Shaping an antibody against ribonuclease Z

The target is ribonuclease Z from Oscillospiraceae, possibly just one domain of it. The site is mostly loops, bordered by a little helix and strand.

Target sequence: MNLIVVLDDRNGMLFNHRRQSRDRVLTDRILEISGGKLTVDSYTAELFDKTSADLQICANPLLTAKQGDWCFLETLSPAPVVQKIEKLVVYRWNRIYPSDLKFDLDLSVMKQISTTDFAGFSHEKITEEVYLP

Starting antibody Fv: VH: QVQLVQSGAEVKKPGSSVKVSCKASGYTISDKLLHWVRQAPGQGLEWIGWIFSKFGATEYNEKFKGKATITADESTNTAYMELSSLRSEDTAVYYCAREDSPRPLYYWGQGTLVTVSS VL: DIQMTQSPSTLSASVGDRVTITCRSSQSLLFLDGNNYLEWYQQKPGKAPKLLIYKASTLQSGVPARFSGSGSGTEFTLTISSLQPDDFATYYCFQSHDEPLTFGQGTKVEVK

The two are predicted to dock like this:
């Protein structure tokens, strides 16, 4: 699977049963790179307009996503399925948010193949990083 | 015992600013989310935003970005909300409220009436 | 943004009446842990709101048992089984599912 995550400066993902932040420019970028087809849970599905996205909505996207599928993950640690990752796309808020769930993959053992900055709608700079196992 | 005590009522002219304080006791203000909520006369409640001062983090309802600025002073255990460029529509009671997960707004200050009139 | 719509806006009732207030959300408030992140608050004139119910159906400690919450997803109900003189107040639903956090417009319960 191709995995997408969005992290704060401390690798935070979630706080208090809520996403740390949201940004419609980022949401549009995620649809662009996935070709408009995503495997997501029901909470993450709420970010997308179903007329503009082909969503596979499931309880655990990490278990449901198949080879070549795009998975956008906000609410779970990907560590149990690290071997399924074909491509990892990390977006960075470039901010610090409160967090009670951390991204726990060791990026130092992965090959970073690109990094790109862009302006968000409500965020001055969002950084896209692409990794291969 | 957690208690939030706010500053007294304010009467302000349009175009001025006001800074409302919320002094915490019974806990360290940096340890929990502190929210601000407003209530215009005869109207319902609106969420303004929160501060988590341990991380220097704030978040705002988009409606109040540029209007409200939320800060905290850990040395006095006090949070502040500043309202800028006051207009008559900013007349309201302003509350601070502490999150006590899973309860988002559990401990409340007594409210501060801000009146904006020419 | 999640819109919260209460009904009715005003309710006239007598002591002893069963009171029912409805709150509808524009999106599901059910989170992946099986909880609905919806709260009910009571507010009396000149006072801060008081938490009655959290996670849709959990009664806050110290709140009388005549108060109950029910519902899931997008539709929720606050019930007062036998209205008491202390219960004449305004009631708000509130969602803590996603930011911005939002209140319903309120329901004023008045003496008939």
């Amino acid at each position: 699977m191709n995995l997408i995550v969005v992290l704060d400066d401390r690798n935070g993902m979630l706080f208090n049963h809520r996403r740390q932040s949201r940004d419609r420019v980022l949401t549009d970028r995620i649809l662009e790179i996935s070709g408009g087809k995503l495997t997501v849970d029901s909470y993450t599905a709420e970010l997308f307009d179903k007329t503009s996205a082909d969503l596979q909505i499931c309880a655990n996207p990490l278990l449901t996503a198949k080879q070549g599928d795009w998975c956008f993950l906000e609410t779970l640690s990907p560590a149990p399925v690290v071997q399924k990752i074909e491509k990892l796309v990390v977006y960075r808020w470039n901010r610090i948010y409160p967090s009670d769930l951390k991204f726990d993959l060791d990026l130092s053992v992965m090959k970073q193949i690109s990094t790109t900055d862009f302006a968000g709608f409500s965020h001055e700079k969002i950084t896209e990083e692409v990794y291969l196992p | 015992q957690v208690q939030l005590v706010q500053s007294g009522a304010e009467v302000k002219k349009p175009g001025s600013s006001v800074k409302v304080s919320c002094k915490a006791s019974g806990y360290t203000i940096s340890d929990k989310l502190l929210h601000w909520v407003r209530q215009a006369p005869g109207q319902g409640l609106e969420w303004i935003g929160w501060i988590f001062s341990k991380f220097g983090a704030t978040e705002y309802n988009e409606k109040f970005k540029g209007k409200a600025t939320i800060t905290a002073d850990e040395s006095t255990n006090t949070a502040y909300m500043e309202l800028s460029s006051l207009r008559s529509e900013d007349t309201a009671v302003y509350y601070c409220a502490r999150e006590d997960s899973p309860r988002p707004l559990y401990y409340w200050g007594q409210g501060t009436l801000v009146t904006v009139s020419s | 943004d999640i819109q919260m719509t209460q009904s009715p806006s005003t309710l006239s009732a007598s002591v002893g009446d069963r009171v029912t207030i409805t709150c509808r959300s524009s999106q599901s408030l059910l989170f992946l842990d099986g909880n609905n992140y919806l709260e009910w608050y009571q507010q009396k004139p000149g006072k801060a709101p008081k938490l009655l119910i959290y996670k849709a159906s959990t009664l806050q400690s110290g709140v009388p048992a005549r108060f109950s919450g029910s519902g899931s997803g997008t539709e929720f109900t606050l019930t007062i089984s036998s209205l008491q003189p202390d219960d004449f107040a305004t009631y708000y639903c509130f969602q803590s599912h996603d930011e911005p956090l939002t209140f319903g417009q309120g329901t004023k319960v008045e003496v008939k």

All structures and outcomes here are computed predictions, unverified by experiment. Numbering runs sequentially along each chain. Antibody residues carry VH or VL, and unprefixed residues are the target's. Each round is compared with the working design, the best so far.

1. We begin with VH F55R + VH E59D. VH F55 rests against R10 and I96, while VH E59 grazes S21. Which way does the pair push predicted binding? Sharply downward. The model finds no reliable placement for the antibody, so the starting design stays. An arginine beside R10 may be repelled, though the shortened acid could share the blame.

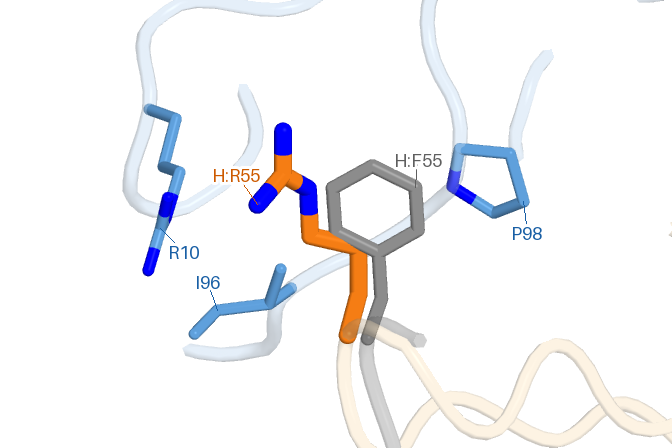
VH F55R near target R10, I96 and P98, with the old side chain gray, the new one orange and target residues blue. These views use one predicted model apiece and draw its polar contacts as dashes; the text counts only contacts that most of the models share.

2. Next is VL F31L + VL H97F. VL F31 lies against H17 and Y43. VL H97 touches Y43 and makes a backbone hydrogen bond with it, and also hydrogen-bonds to E46. Would this variant improve on the working design? No, it is a predicted setback. The antibody sits differently, with VL L31 on N60 and L76, and VL F97 on L63. The original residues probably help anchor it around Y43.

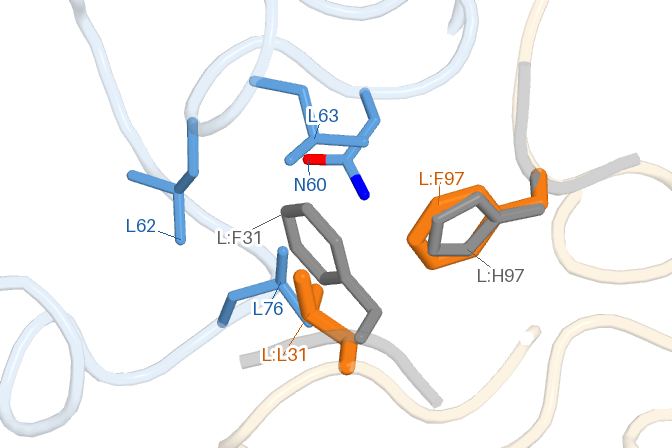
VL H97F + VL F31L, with the designs superimposed, near target N60, L62, L63 and L76.

3. Consider VH F55Y + VH S101D. VH F55 contacts R10 and I96, and VH S101 hydrogen-bonds to N16. Is this a help, a hindrance or neither? A help, the model predicts, and it becomes the working design. VH Y55 keeps the ring's contacts and adds a hydrogen bond to R10, while VH D101 merely rests against N16. Tyrosine's hydroxyl is a plausible source of the gain.

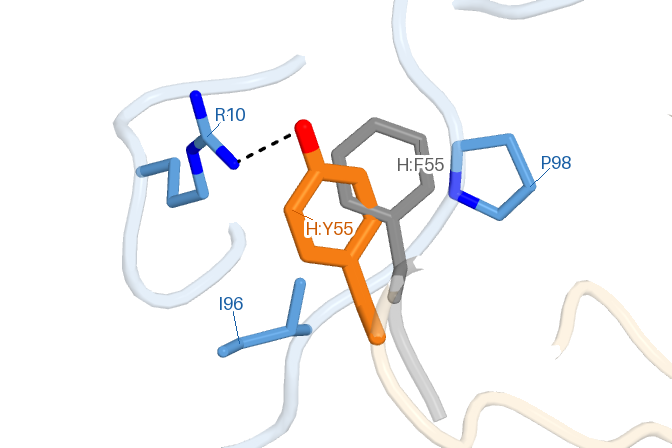
VH F55Y near target R10, I96 and P98.

4. Now take VL F31I + VL S96G. VL F31 leans on H17 and Y43, and VL S96 only brushes R18. Where does predicted binding go? Far down, with no dependable docking. Branched isoleucine may be a poor substitute for a flat ring, and glycine may loosen its loop.

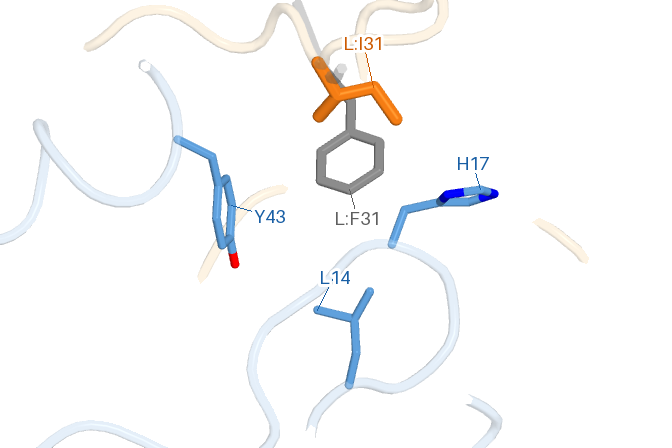
VL F31I near target L14, H17 and Y43.

5. This round brings VH A57F + VL H97L. VH A57 skims I96, Y97 and P98, while VL H97 bonds with Y43 and E46. Should the variant replace the working design? No, the predicted setback is large, and the complex is too uncertain to read. Leucine's side chain cannot hydrogen-bond, and phenylalanine may crowd a spot that fits alanine.

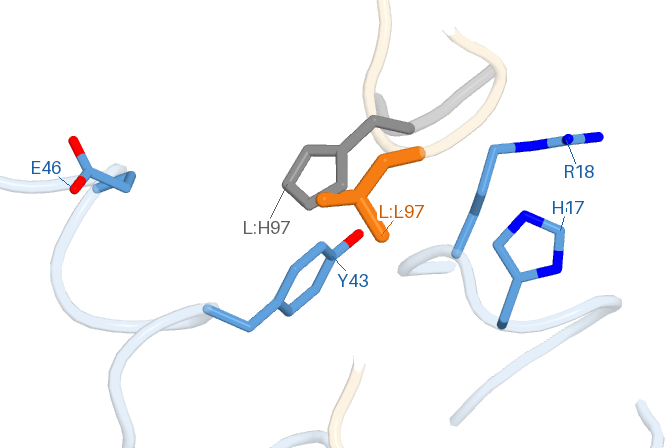
VL H97L near target H17, R18, Y43 and E46.

6. Next come VH I29F + VL L32I. VH I29 has no lasting target contact, and VL L32 touches D41, Y43 and T75. What is the verdict? A predicted help, and both swaps carry forward. VL I32 keeps D41 and T75 but leaves Y43, and VH F29 stays off the target. Elsewhere, VH E99 settles against N16 and VH D101 hydrogen-bonds to H17. The swapped residues' own contacts do not explain the gain.

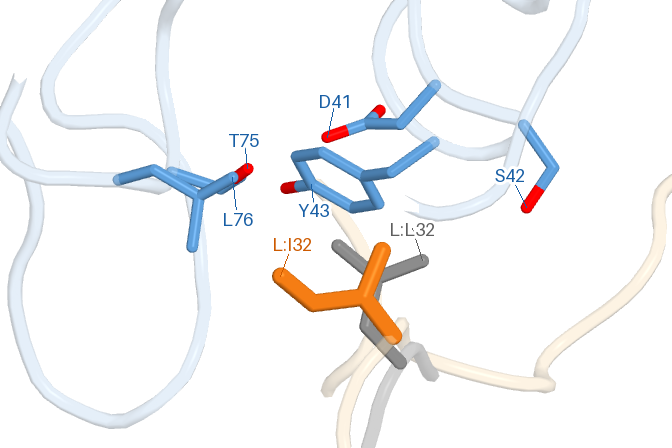
VL L32I near target D41, S42, Y43, T75 and L76.

7. Consider VH D101F + VH R103K + VL S28L. VH D101 touches N16 and bonds to H17, close to the target's likewise negative D100. VH R103 makes no regular contact, and VL S28 grazes E46. In which direction does predicted binding move? Upward, giving a new working design. VH F101 covers N16 and H17, and VL D33 gains a hydrogen bond to H17, though VH E99 stops nestling against N16. VH K103 and VL L28 add no contacts, so replacing a repelled charge with a ring is the likeliest explanation.

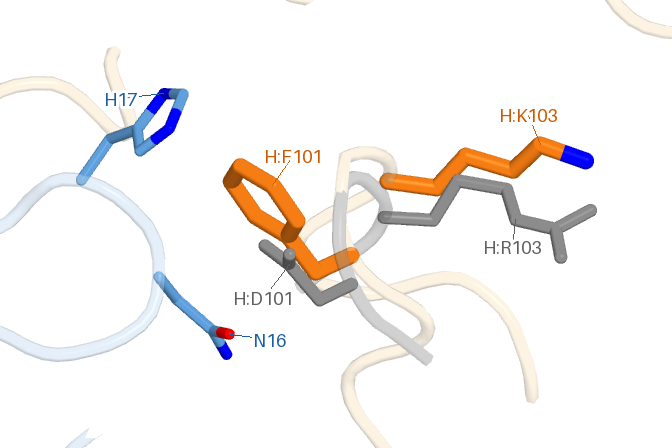
VH D101F + VH R103K near target N16 and H17.

8. Now try VH Y55H + VL D98V. In the working design, VH Y55 spans R10, I96, Y97 and P98, and VL D98 forms salt bridges with R19 and R22. Is this an improvement? No, it is a large predicted setback. VH H55 retains only I96, and VL V98 meets Y43 instead of the arginines. VL S96 gains backbone bonds to H17 and R18, which seem too little to offset the smaller ring and missing charge.

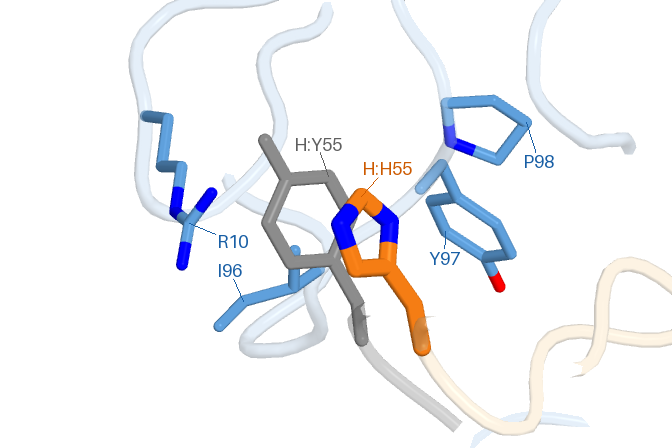
VH Y55H near target R10, I96, Y97 and P98.

9. The swaps here are VH L33F + VL F31R + VL Y37T. VH L33 rests on F15, VL F31 on H17, Y43 and T75, and VL Y37 hydrogen-bonds to H17. Do they help or hinder? They are predicted to hinder greatly, leaving no trustworthy binding position. Removing the rings beside H17 may be costly, as may extra bulk against F15.

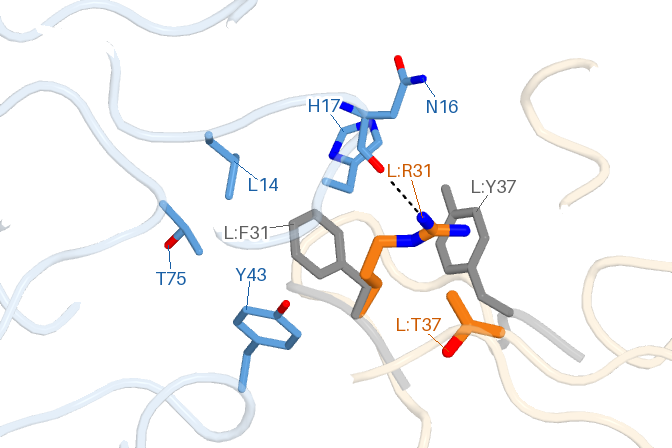
VL F31R + VL Y37T near target L14, N16, H17, Y43 and T75.

10. Take VH E99T + VL F31Y. VH E99 hydrogen-bonds to N16 and forms a salt bridge with R18, while VL F31 sits among H17, Y43 and T75. Which way is binding expected to shift? Steeply downward, and the model cannot settle on a placement. Short, neutral threonine cannot make that salt bridge, which may matter more than the added hydroxyl.

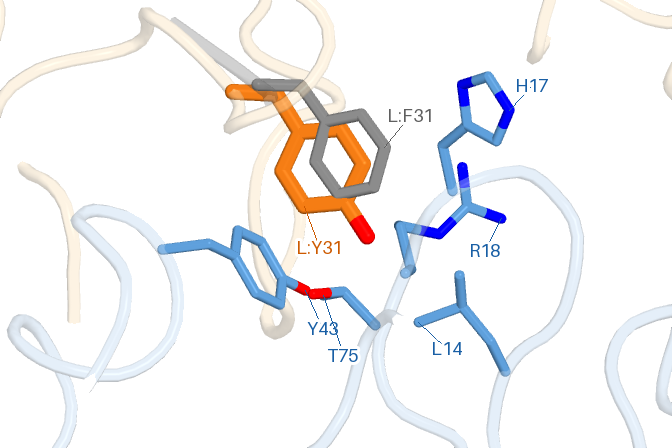
VL F31Y, with the designs superimposed, near target L14, H17, R18, Y43 and T75.

11. Next is VH Y55E + VL L28Y + VL S96K. VH Y55 covers R10 and I96 through P98, while VL L28 and VL S96 lightly touch E46 and R18, respectively. Would we gain by switching? No, the predicted loss is large. VH E55 forms a salt bridge with R10 and keeps I96, but gives up Y97 and P98. VH E59 trades its S21 bond for a salt bridge with R95, and both VL replacements remain marginal. Charge pairing seems no substitute for the ring, though lysine near R18 may also hurt.

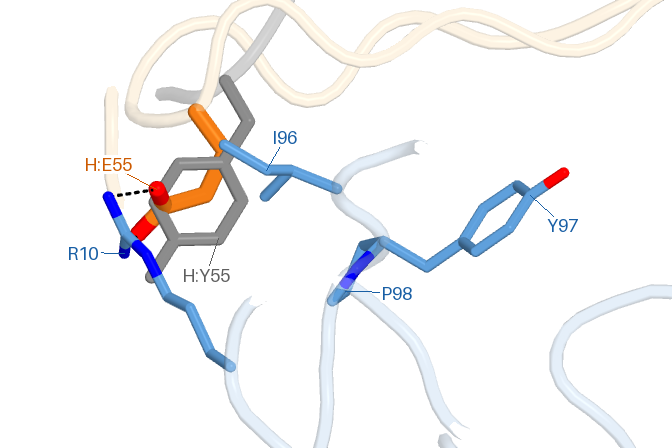
VH Y55E near target R10, I96, Y97 and P98.

12. Consider VH Y55H + VH F101S + VL F31L. VH Y55 lies across R10 and I96 through P98, VH F101 across N16 and H17, and VL F31 across H17, Y43 and T75. Help, hindrance or neither? A major hindrance, by prediction. VH H55 hydrogen-bonds to R10 but loses Y97 and P98. VH S101 bonds to N16 but loses H17, and VL L31 loses T75. Each smaller side chain covers less of the target, which the new bonds apparently cannot repay.

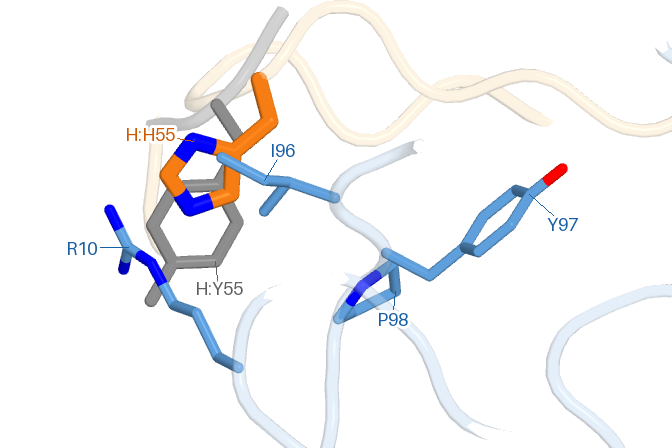
VH Y55H near target R10, I96, Y97 and P98.

13. Now comes VL D98E + VL L101D. VL D98 pairs with R19 and R22, and VL L101 just reaches R18. Where does this send predicted binding? Far downward. VL E98 keeps R19 but loses R22, leaning onto Y43 and E46. VL D101 forms a salt bridge with R18, while VH W50 loses P98. The longer acid may fit poorly, or the added one may crowd the acids already around R18.

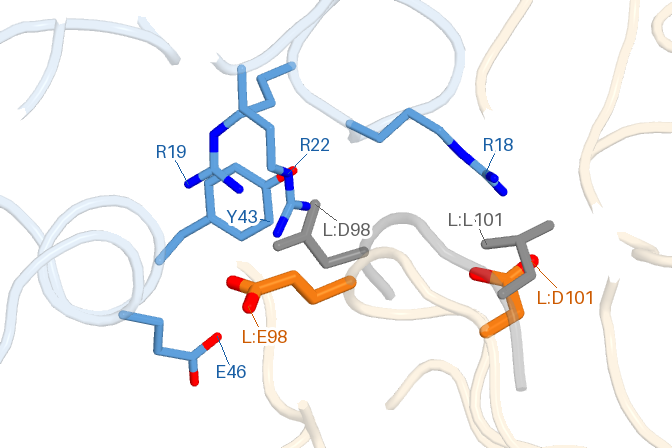
VL D98E + VL L101D near target R18, R19, R22, Y43 and E46.

14. Take VL F31Y + VL D33W + VL D98E. VL F31 contacts H17, Y43 and T75, VL D33 touches and hydrogen-bonds to H17, and VL D98 pairs with R19 and R22. Does this beat the working design? No, it is a large predicted setback, with no credible docked structure. Extra bulk around H17 and a lengthened acid are both possible causes.

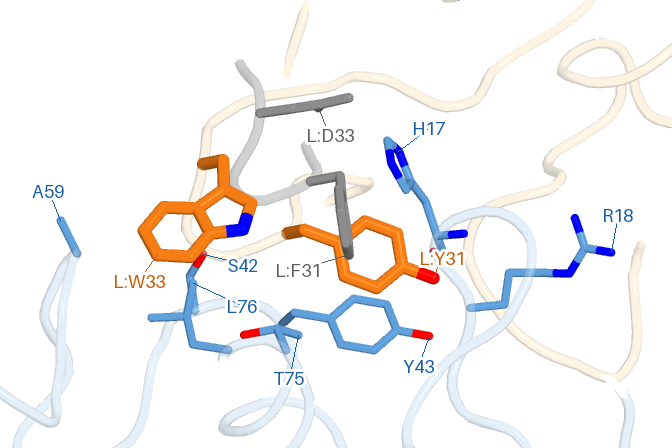
VL F31Y + VL D33W, with the designs superimposed, near target H17, R18, Y43 and T75.

The best design comes from round 7 and carries VH I29F + VH F55Y + VH S101F + VH R103K + VL S28L + VL L32I. Its modelled interface is confident, and it is predicted to bind far better than the start.

Final sequence: VH: QVQLVQSGAEVKKPGSSVKVSCKASGYTFSDKLLHWVRQAPGQGLEWIGWIFSKYGATEYNEKFKGKATITADESTNTAYMELSSLRSEDTAVYYCAREDFPKPLYYWGQGTLVTVSS VL: DIQMTQSPSTLSASVGDRVTITCRSSQLLLFIDGNNYLEWYQQKPGKAPKLLIYKASTLQSGVPARFSGSGSGTEFTLTISSLQPDDFATYYCFQSHDEPLTFGQGTKVEVK

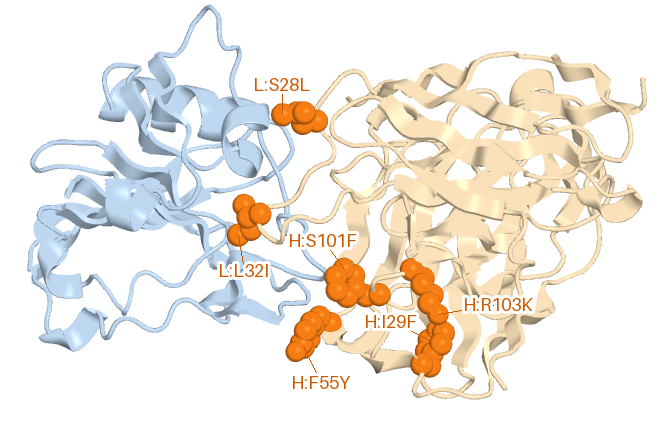
The whole final complex, with the target pale blue, the antibody pale orange and side chains that differ from the start as orange spheres.

What does this target want? Swaps always came in groups, so preferences at single positions are inferences. The predictions favor broad aromatic cover: tyrosine at VH 55 over R10 and I96 through P98, phenylalanine at VH 101 over N16 and H17, and phenylalanine at VL 31 against H17, Y43 and T75. VH W50 and VH F52 rest on P98, with VH L33 on F15 and VL I32 on D41 and T75.

They also favor well-placed acids facing the arginines: VH E99 and VL E99 at R18, and the short VL D98 at R19 and R22. VL D33 and VL Y37 hydrogen-bond to H17, VH E59 to S21 and Y97, and VL H97 to Y43 through the backbone.

The predictions argue against a charged or smaller residue at VH 55, an acid near the target's D100, and replacing VL F31, VL H97 or VL D98, even conservatively. A new salt bridge or hydrogen bond seems a poor bargain when it costs existing surface contact.